The target is a PRD domain-containing protein from Pediococcus parvulus: MHFVDASIGGKEHHNVAKITKIVELTLNIVDAHLPNPDTDSLSYSRFIRHIQYLAIRLLDNVDAETEIDNDIKDLVFKKYPIELKIAKNIKTELYKEFNLSIGNSELMYITMHLVRLLKVGSDNNET

The starting binder is a nanobody, numbered sequentially along its chain: QVQLQESGGGLVQAGGSLKLSCTASGLIVSFEALGWFRQIARKKREFVASIGVFYGGTNYLDSVKGRFIISRDDAKNTLYLQMNSLKPEDTAVYYCAAAEEADDPEDEGEYDYWGQGTQVTVSS

Modelled complex:
């Protein structure tokens, strides 16, 4: 048995229940925008993973590794207004329920992964 | 559909430098990872370098660490590879690539969009 997993999971044993609740809250918001979500799909599973990483970063108060210029963030936000609106709802609810604050770098991160997730859902819509 | 176009290749003497550019037709910040790969004659295409847009930092093939520097200019939607101390074994066609999702940025299978390639030839 290797103790790296226990060490990683034990160093700042983030409350697995709190991470799960953050993911569940986020998915409840997102699923309202998915017709017939395929919860077994690779894209859905990857989205869950990205939200788990986000939850861990927020609970650890870890800043983004790469700082993207605000002008570039604004271009992304203007390009994907629907996904940004959903990301802002997630931001609001995470603050309300967990007192977690999301900055614009993390808001852009959520927005881009929503673009990926919702694009896959819409591609099955009409050929 | 994003298009990628490399430039800056050419012939250079051993020990010299080249800077490759890769211009995207769309926002490079919309990708999770950007990378450079190379095709040495009669070999499989191999990973050279990657840069994460939000997280993940930079990664390099061991044989190019300290000689090659990957960077990007988000306003110009351009990825760069500064190649220093070039060796004849660096002779290859160099490709830029972009991944919408990337768990393993060294895996060429993760990359969705590819450039046409630019030849780099390093003479003895």

The site is mostly helical. In CDR1, binder V29 rests against target I72 and M108. In CDR2, F54 and Y55 lie between the target loop around T66 and the helix bearing Y109. The acidic CDR3 faces target R46, R49, R116 and K119. All structures and effects described here are computed, not measured. Each step tests a mutation on the template, the best design so far.

The thing to know about L27F is that it is predicted to weaken the interaction. The CDR1 leucine only grazes target V76 and K79, whereas phenylalanine lies against both and L75. Elsewhere some hydrogen bonds form, but binder Y55 leaves target Y109 and binder E100 loses its backbone hydrogen bond to R116. The ring may gain its contacts at the expense of the wider fit.

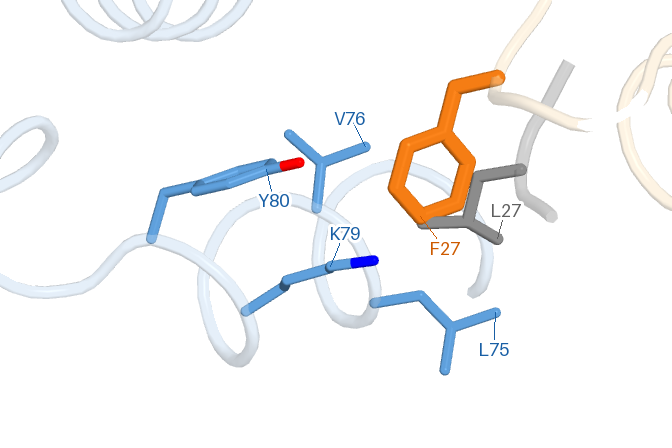
L27F beside target L75, V76, K79 and Y80, with the old side chain gray, the new one orange and target residues blue. Dashes in these pictures mark polar contacts in a single prediction; the description keeps to bonds found in a majority of the models.

With V53P present, the binder's modelled hold loosens sharply. The valine only brushes target T66 and I68, yet the variant has no reliable placement. Proline restricts the backbone, and may distort CDR2 just where F54 hydrogen-bonds to the target.

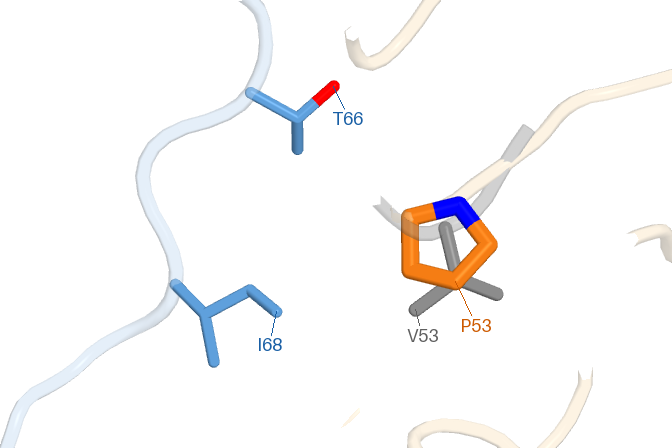
V53P laid onto the earlier design's pose, near target T66 and I68.

With V29L, the predicted complex seems much more loosely bound. Valine nestles against target I72 and M108, while leucine leaves the binding mode uncertain. Both are hydrophobic, so the likely trouble is leucine's greater length and different branching.

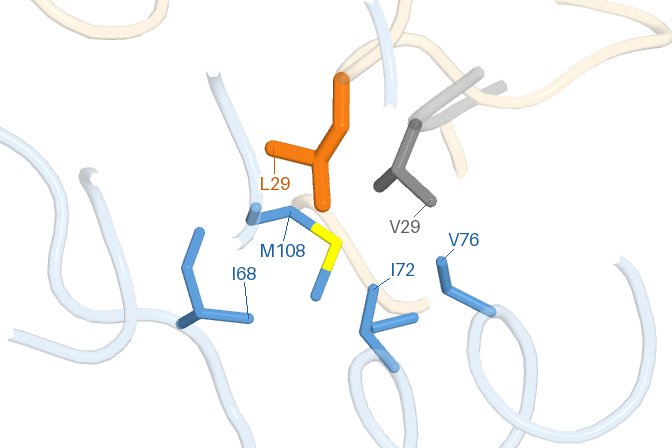
V29L with target I68, I72, V76 and M108.

Predicted affinity after A102Q stands level with the template's. Neither residue makes lasting contact with the target, which probably explains the tolerance. Binder E100 gains a salt bridge to target R46, but the mutation is not kept.

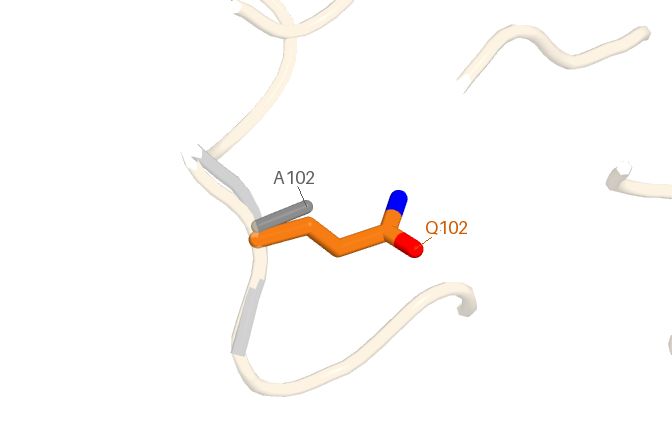
A102Q, with the old binder laid onto the new pose and no target residue close enough to draw.

D103Y weakens the computed interaction. This CDR3 aspartate forms a salt bridge with target R49, which tyrosine trades for contact with target Y53. Binder E100 again loses its bond to R116, while E32 gains bonds to target H50 and Y109. The new contacts apparently cannot replace the charge pair.

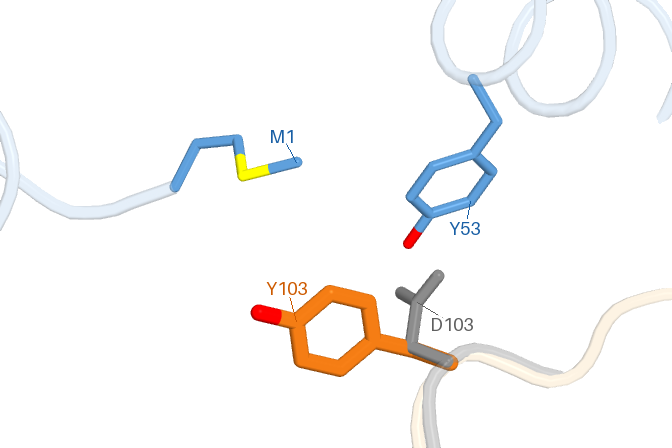
D103Y, with the old binder laid onto the new pose, near target M1 and Y53.

Given E101D, the binder's grip is expected to hold steady. The shorter acid still touches target R46 and hydrogen-bonds to H50, and now also rests against that histidine. Either length seems to serve, and the template keeps glutamate.

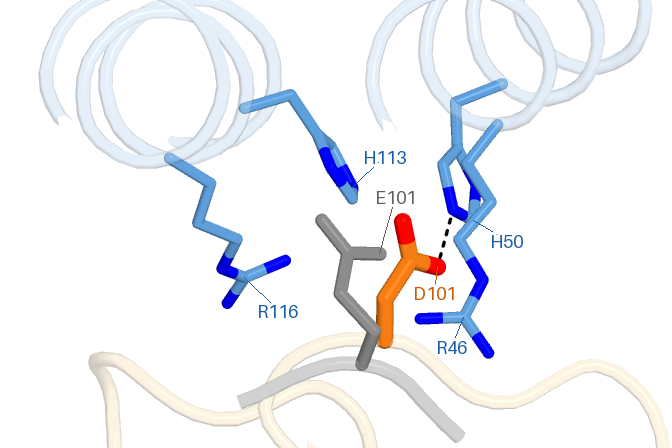
E101D among target R46, H50, H113 and R116.

With F54M, the modelled complex seems more tightly bound. Phenylalanine contacts target I68, M108 and Y109, while methionine lies against S105 and Y109. The main-chain pairing with target T66 persists and extends to E65, and binder L27 settles onto target L75 and V76. A flexible hydrophobic chain may let the loops seat better than a rigid ring does. F54M joins the template.

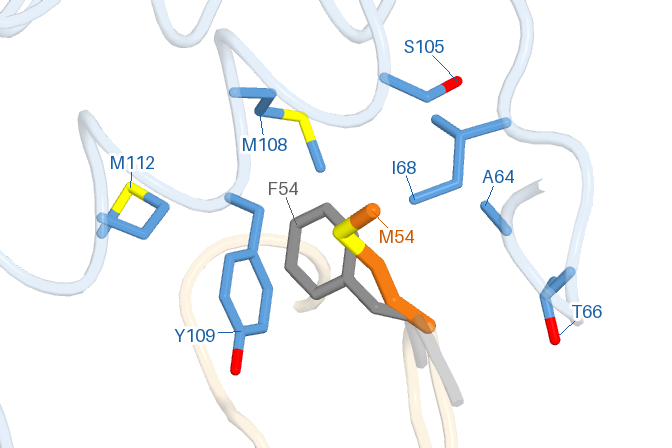
F54M with target residues including T66, I68, S105, M108 and Y109.

Predicted affinity after E32H falls far below the template's, with no dependable pose. The CDR1 glutamate is only marginally in contact with target H50, H113 and R116, so direct contacts do not explain the size of the drop. Its negative charge may suit these histidine and arginine neighbours.

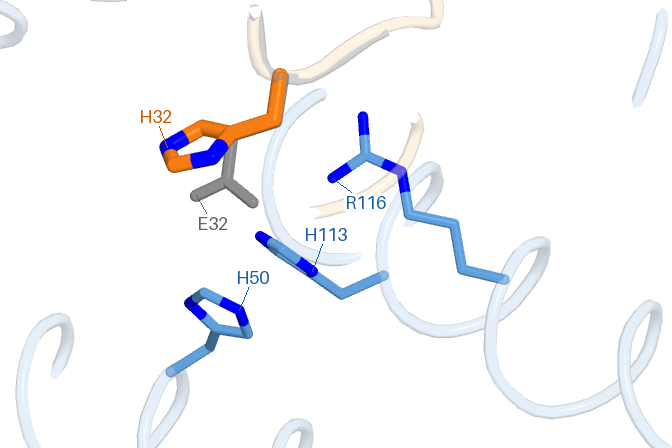
E32H laid onto the earlier design's pose, near target H50, H113 and R116.

L27D is predicted to weaken the interaction greatly. Leucine now leans on target L75 and V76, and the aspartate variant cannot be placed with confidence. A short, charged group is probably costly against this nonpolar patch, even with target K79 nearby.

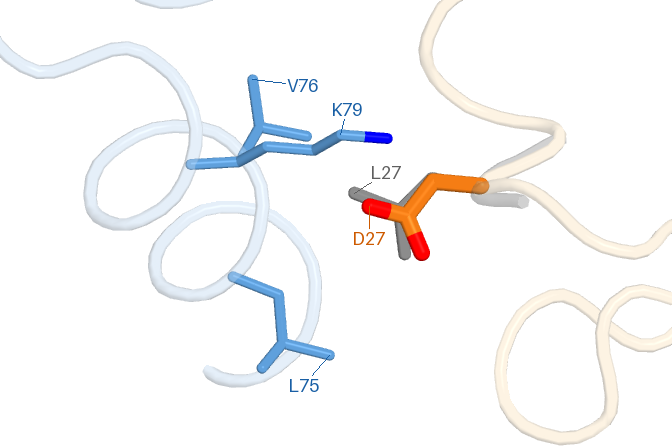
L27D laid onto the earlier design's pose, beside target L75, V76 and K79.

Once E32W is present, the computed hold loosens. Tryptophan merely skims target R116, and the binder shifts: its I28 meets target I72 and its F31 meets M108 and M112, while L27 comes away from L75 and V76. Like histidine, tryptophan swaps an acid for a ring, so either lost charge or added bulk could be responsible.

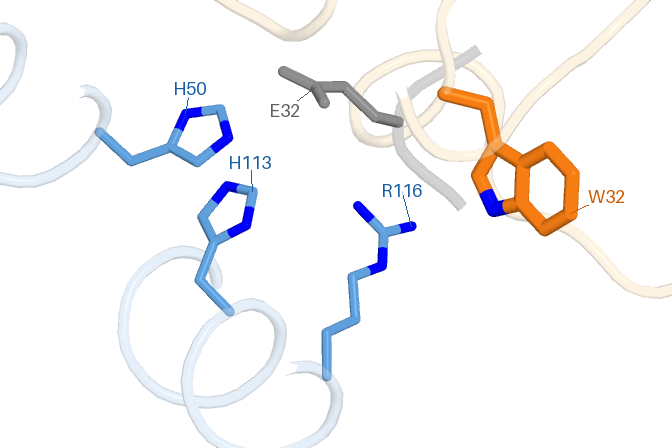
E32W with target H50, H113 and R116.

With D103I, the predicted complex seems far more loosely bound, and its arrangement becomes unclear. Isoleucine cannot reproduce the aspartate's salt bridge to target R49. As with tyrosine, the missing charge is the likely cause.

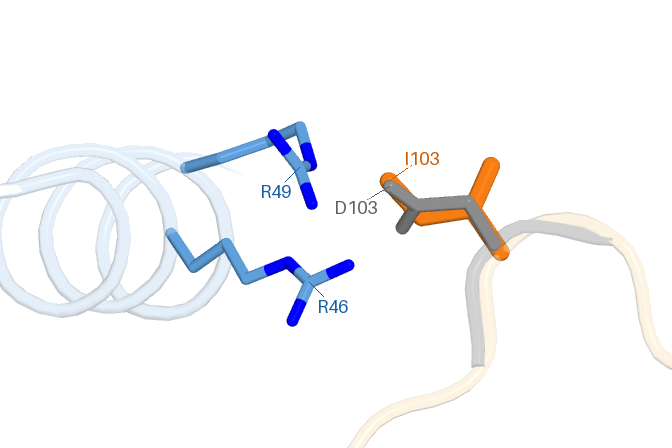
D103I laid onto the earlier design's pose, near target R46 and R49.

Expected affinity after Y55G stands far below the template's. The tyrosine hydrogen-bonds to target R57 and E106 and is flanked by A64, E65 and Y109. Glycine offers no side chain, and no convincing pose remains, suggesting that this polar aromatic residue anchors CDR2.

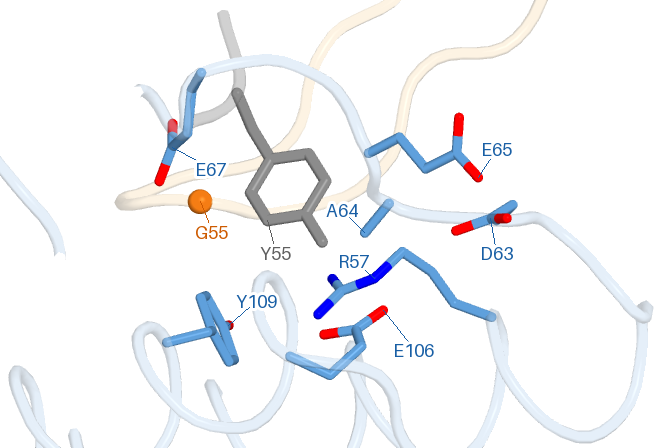
Y55G with target residues including R57, A64, E65, E106 and Y109.

L27M leaves the modelled interaction essentially alone. Contact moves from target L75 and V76 to V76 and K79, and binder S30 slips off target M112. Alongside phenylalanine and aspartate, this suggests that position 27 prefers a nonpolar chain without a ring. Leucine stays.

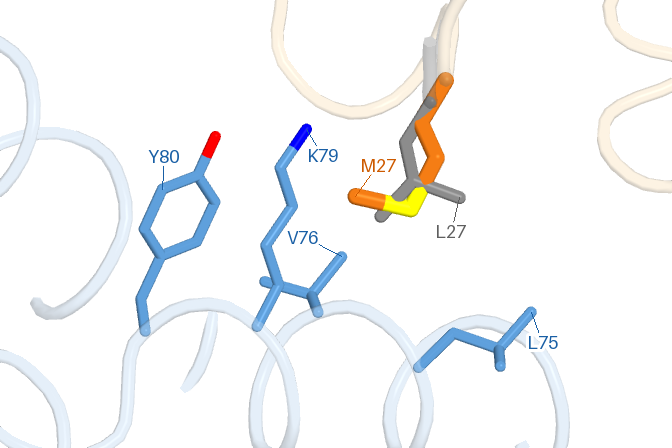
L27M beside target L75, V76, K79 and Y80.

With D103G present, the predicted hold loosens drastically and the pose is unresolved. Glycine removes the salt bridge to target R49 without adding bulk. Since aromatic, branched and minimal replacements all fare worse, the lost carboxylate is the simplest shared explanation.

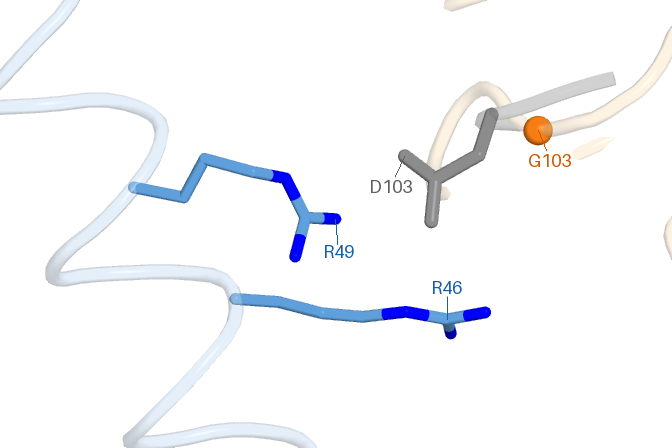
D103G laid onto the earlier design's pose, near target R46 and R49.

With S30Y, the computed complex seems about as tightly bound. Like serine, tyrosine touches target M112 and hydrogen-bonds through its backbone to R116. Its ring adds contact with R116, while binder L27 loses target L75. There appears to be room here, but filling it brings no net gain, and the template is unchanged.

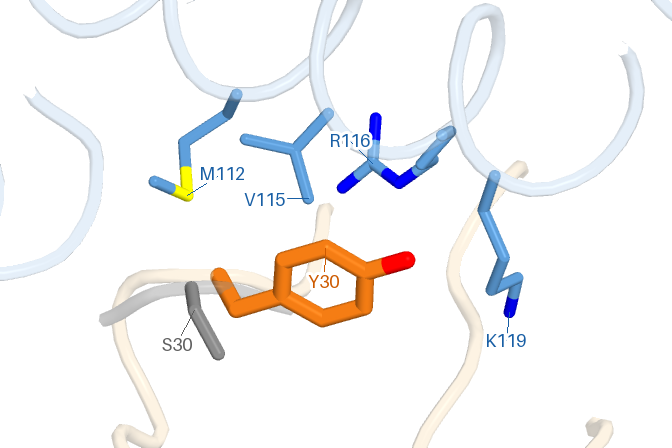
S30Y with target M112, V115, R116 and K119.

Predicted affinity after S30D stands far above the template's. Aspartate keeps serine's contacts with target M112 and R116, forms a salt bridge with K79, and both touches and hydrogen-bonds to Y80. Binder D103 also gains a bridge to target R46, though binder Y55 and E101 lose their hydrogen bonds to R57 and H50, respectively. Since tyrosine makes little difference here, a well-placed negative charge probably drives the gain. S30D joins the template.

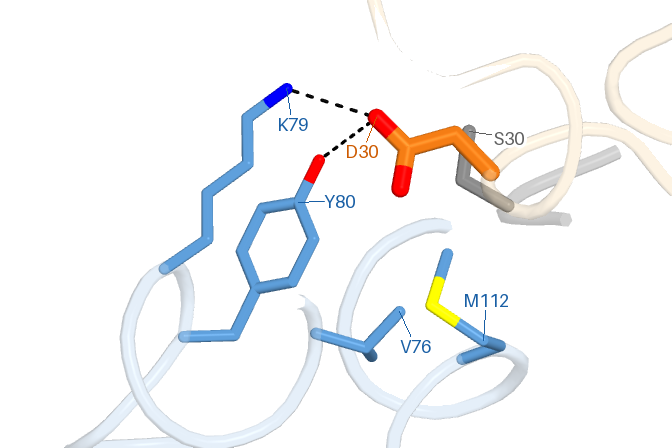
S30D with target V76, K79, Y80 and M112.

E110R is expected to weaken the interaction severely. This CDR3 glutamate forms a salt bridge with target R46, and arginine puts a positive charge beside that residue instead. Binder D103 loses its own bridge to R46 too, so repulsion plausibly unsettles the surrounding charge network. Glutamate stays.

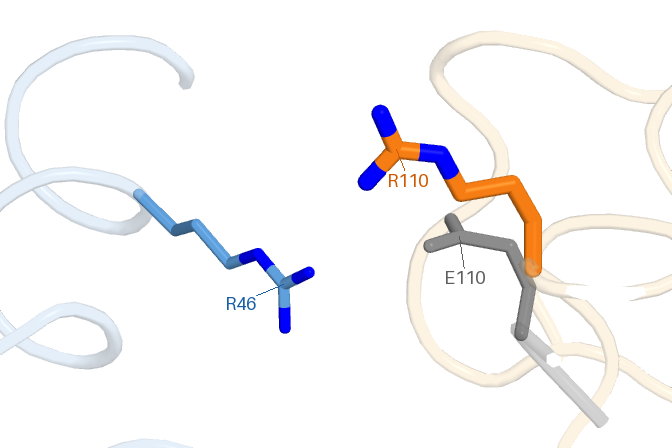
E110R beside target R46.

The best design is F54M+S30D, which has a confidently modelled interface and is predicted to bind far better than the starting nanobody: QVQLQESGGGLVQAGGSLKLSCTASGLIVDFEALGWFRQIARKKREFVASIGVMYGGTNYLDSVKGRFIISRDDAKNTLYLQMNSLKPEDTAVYYCAAAEEADDPEDEGEYDYWGQGTQVTVSS

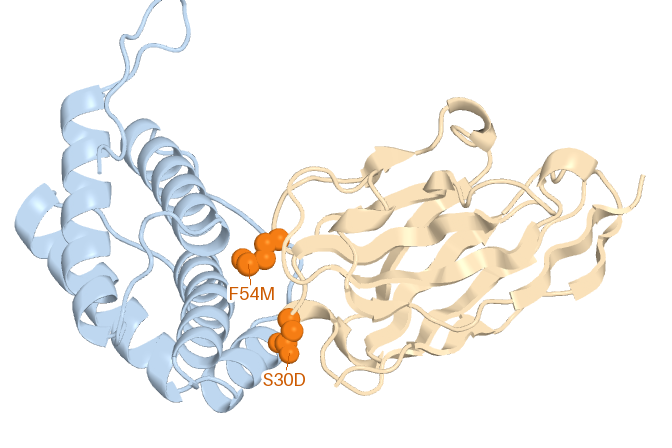
The final complex, with the target pale blue, the binder pale orange and the side chains changed from the start as orange spheres.

Against this target, the predictions favor acids facing the basic side chains. Binder D30 pairs with target K79 and hydrogen-bonds to Y80, D103 pairs with R46 and R49, E110 with R46, and E100 with K119. Position 101 accepts either acid, and E32 is best retained despite its sparse contacts.

They also favor nonpolar side chains of the right shape: leucine or methionine at binder position 27 beside target L75 and V76, valine at 29 against I68, I72 and M108, and methionine at 54 against T66, S105, M108 and Y109. Binder Y55 supplies both a ring to lie against target R57, A64 and Y109 and a hydrogen bond to E106.

In the binder, the predictions argue against removing the charge at 103, reversing it at 110, stripping the side chain from 55, and placing proline at 53, leucine at 29, an acid at 27, or a ring at 27 or 32. Extra contact alone does not reliably help: the favored side chains match the charge and shape of the surface they face.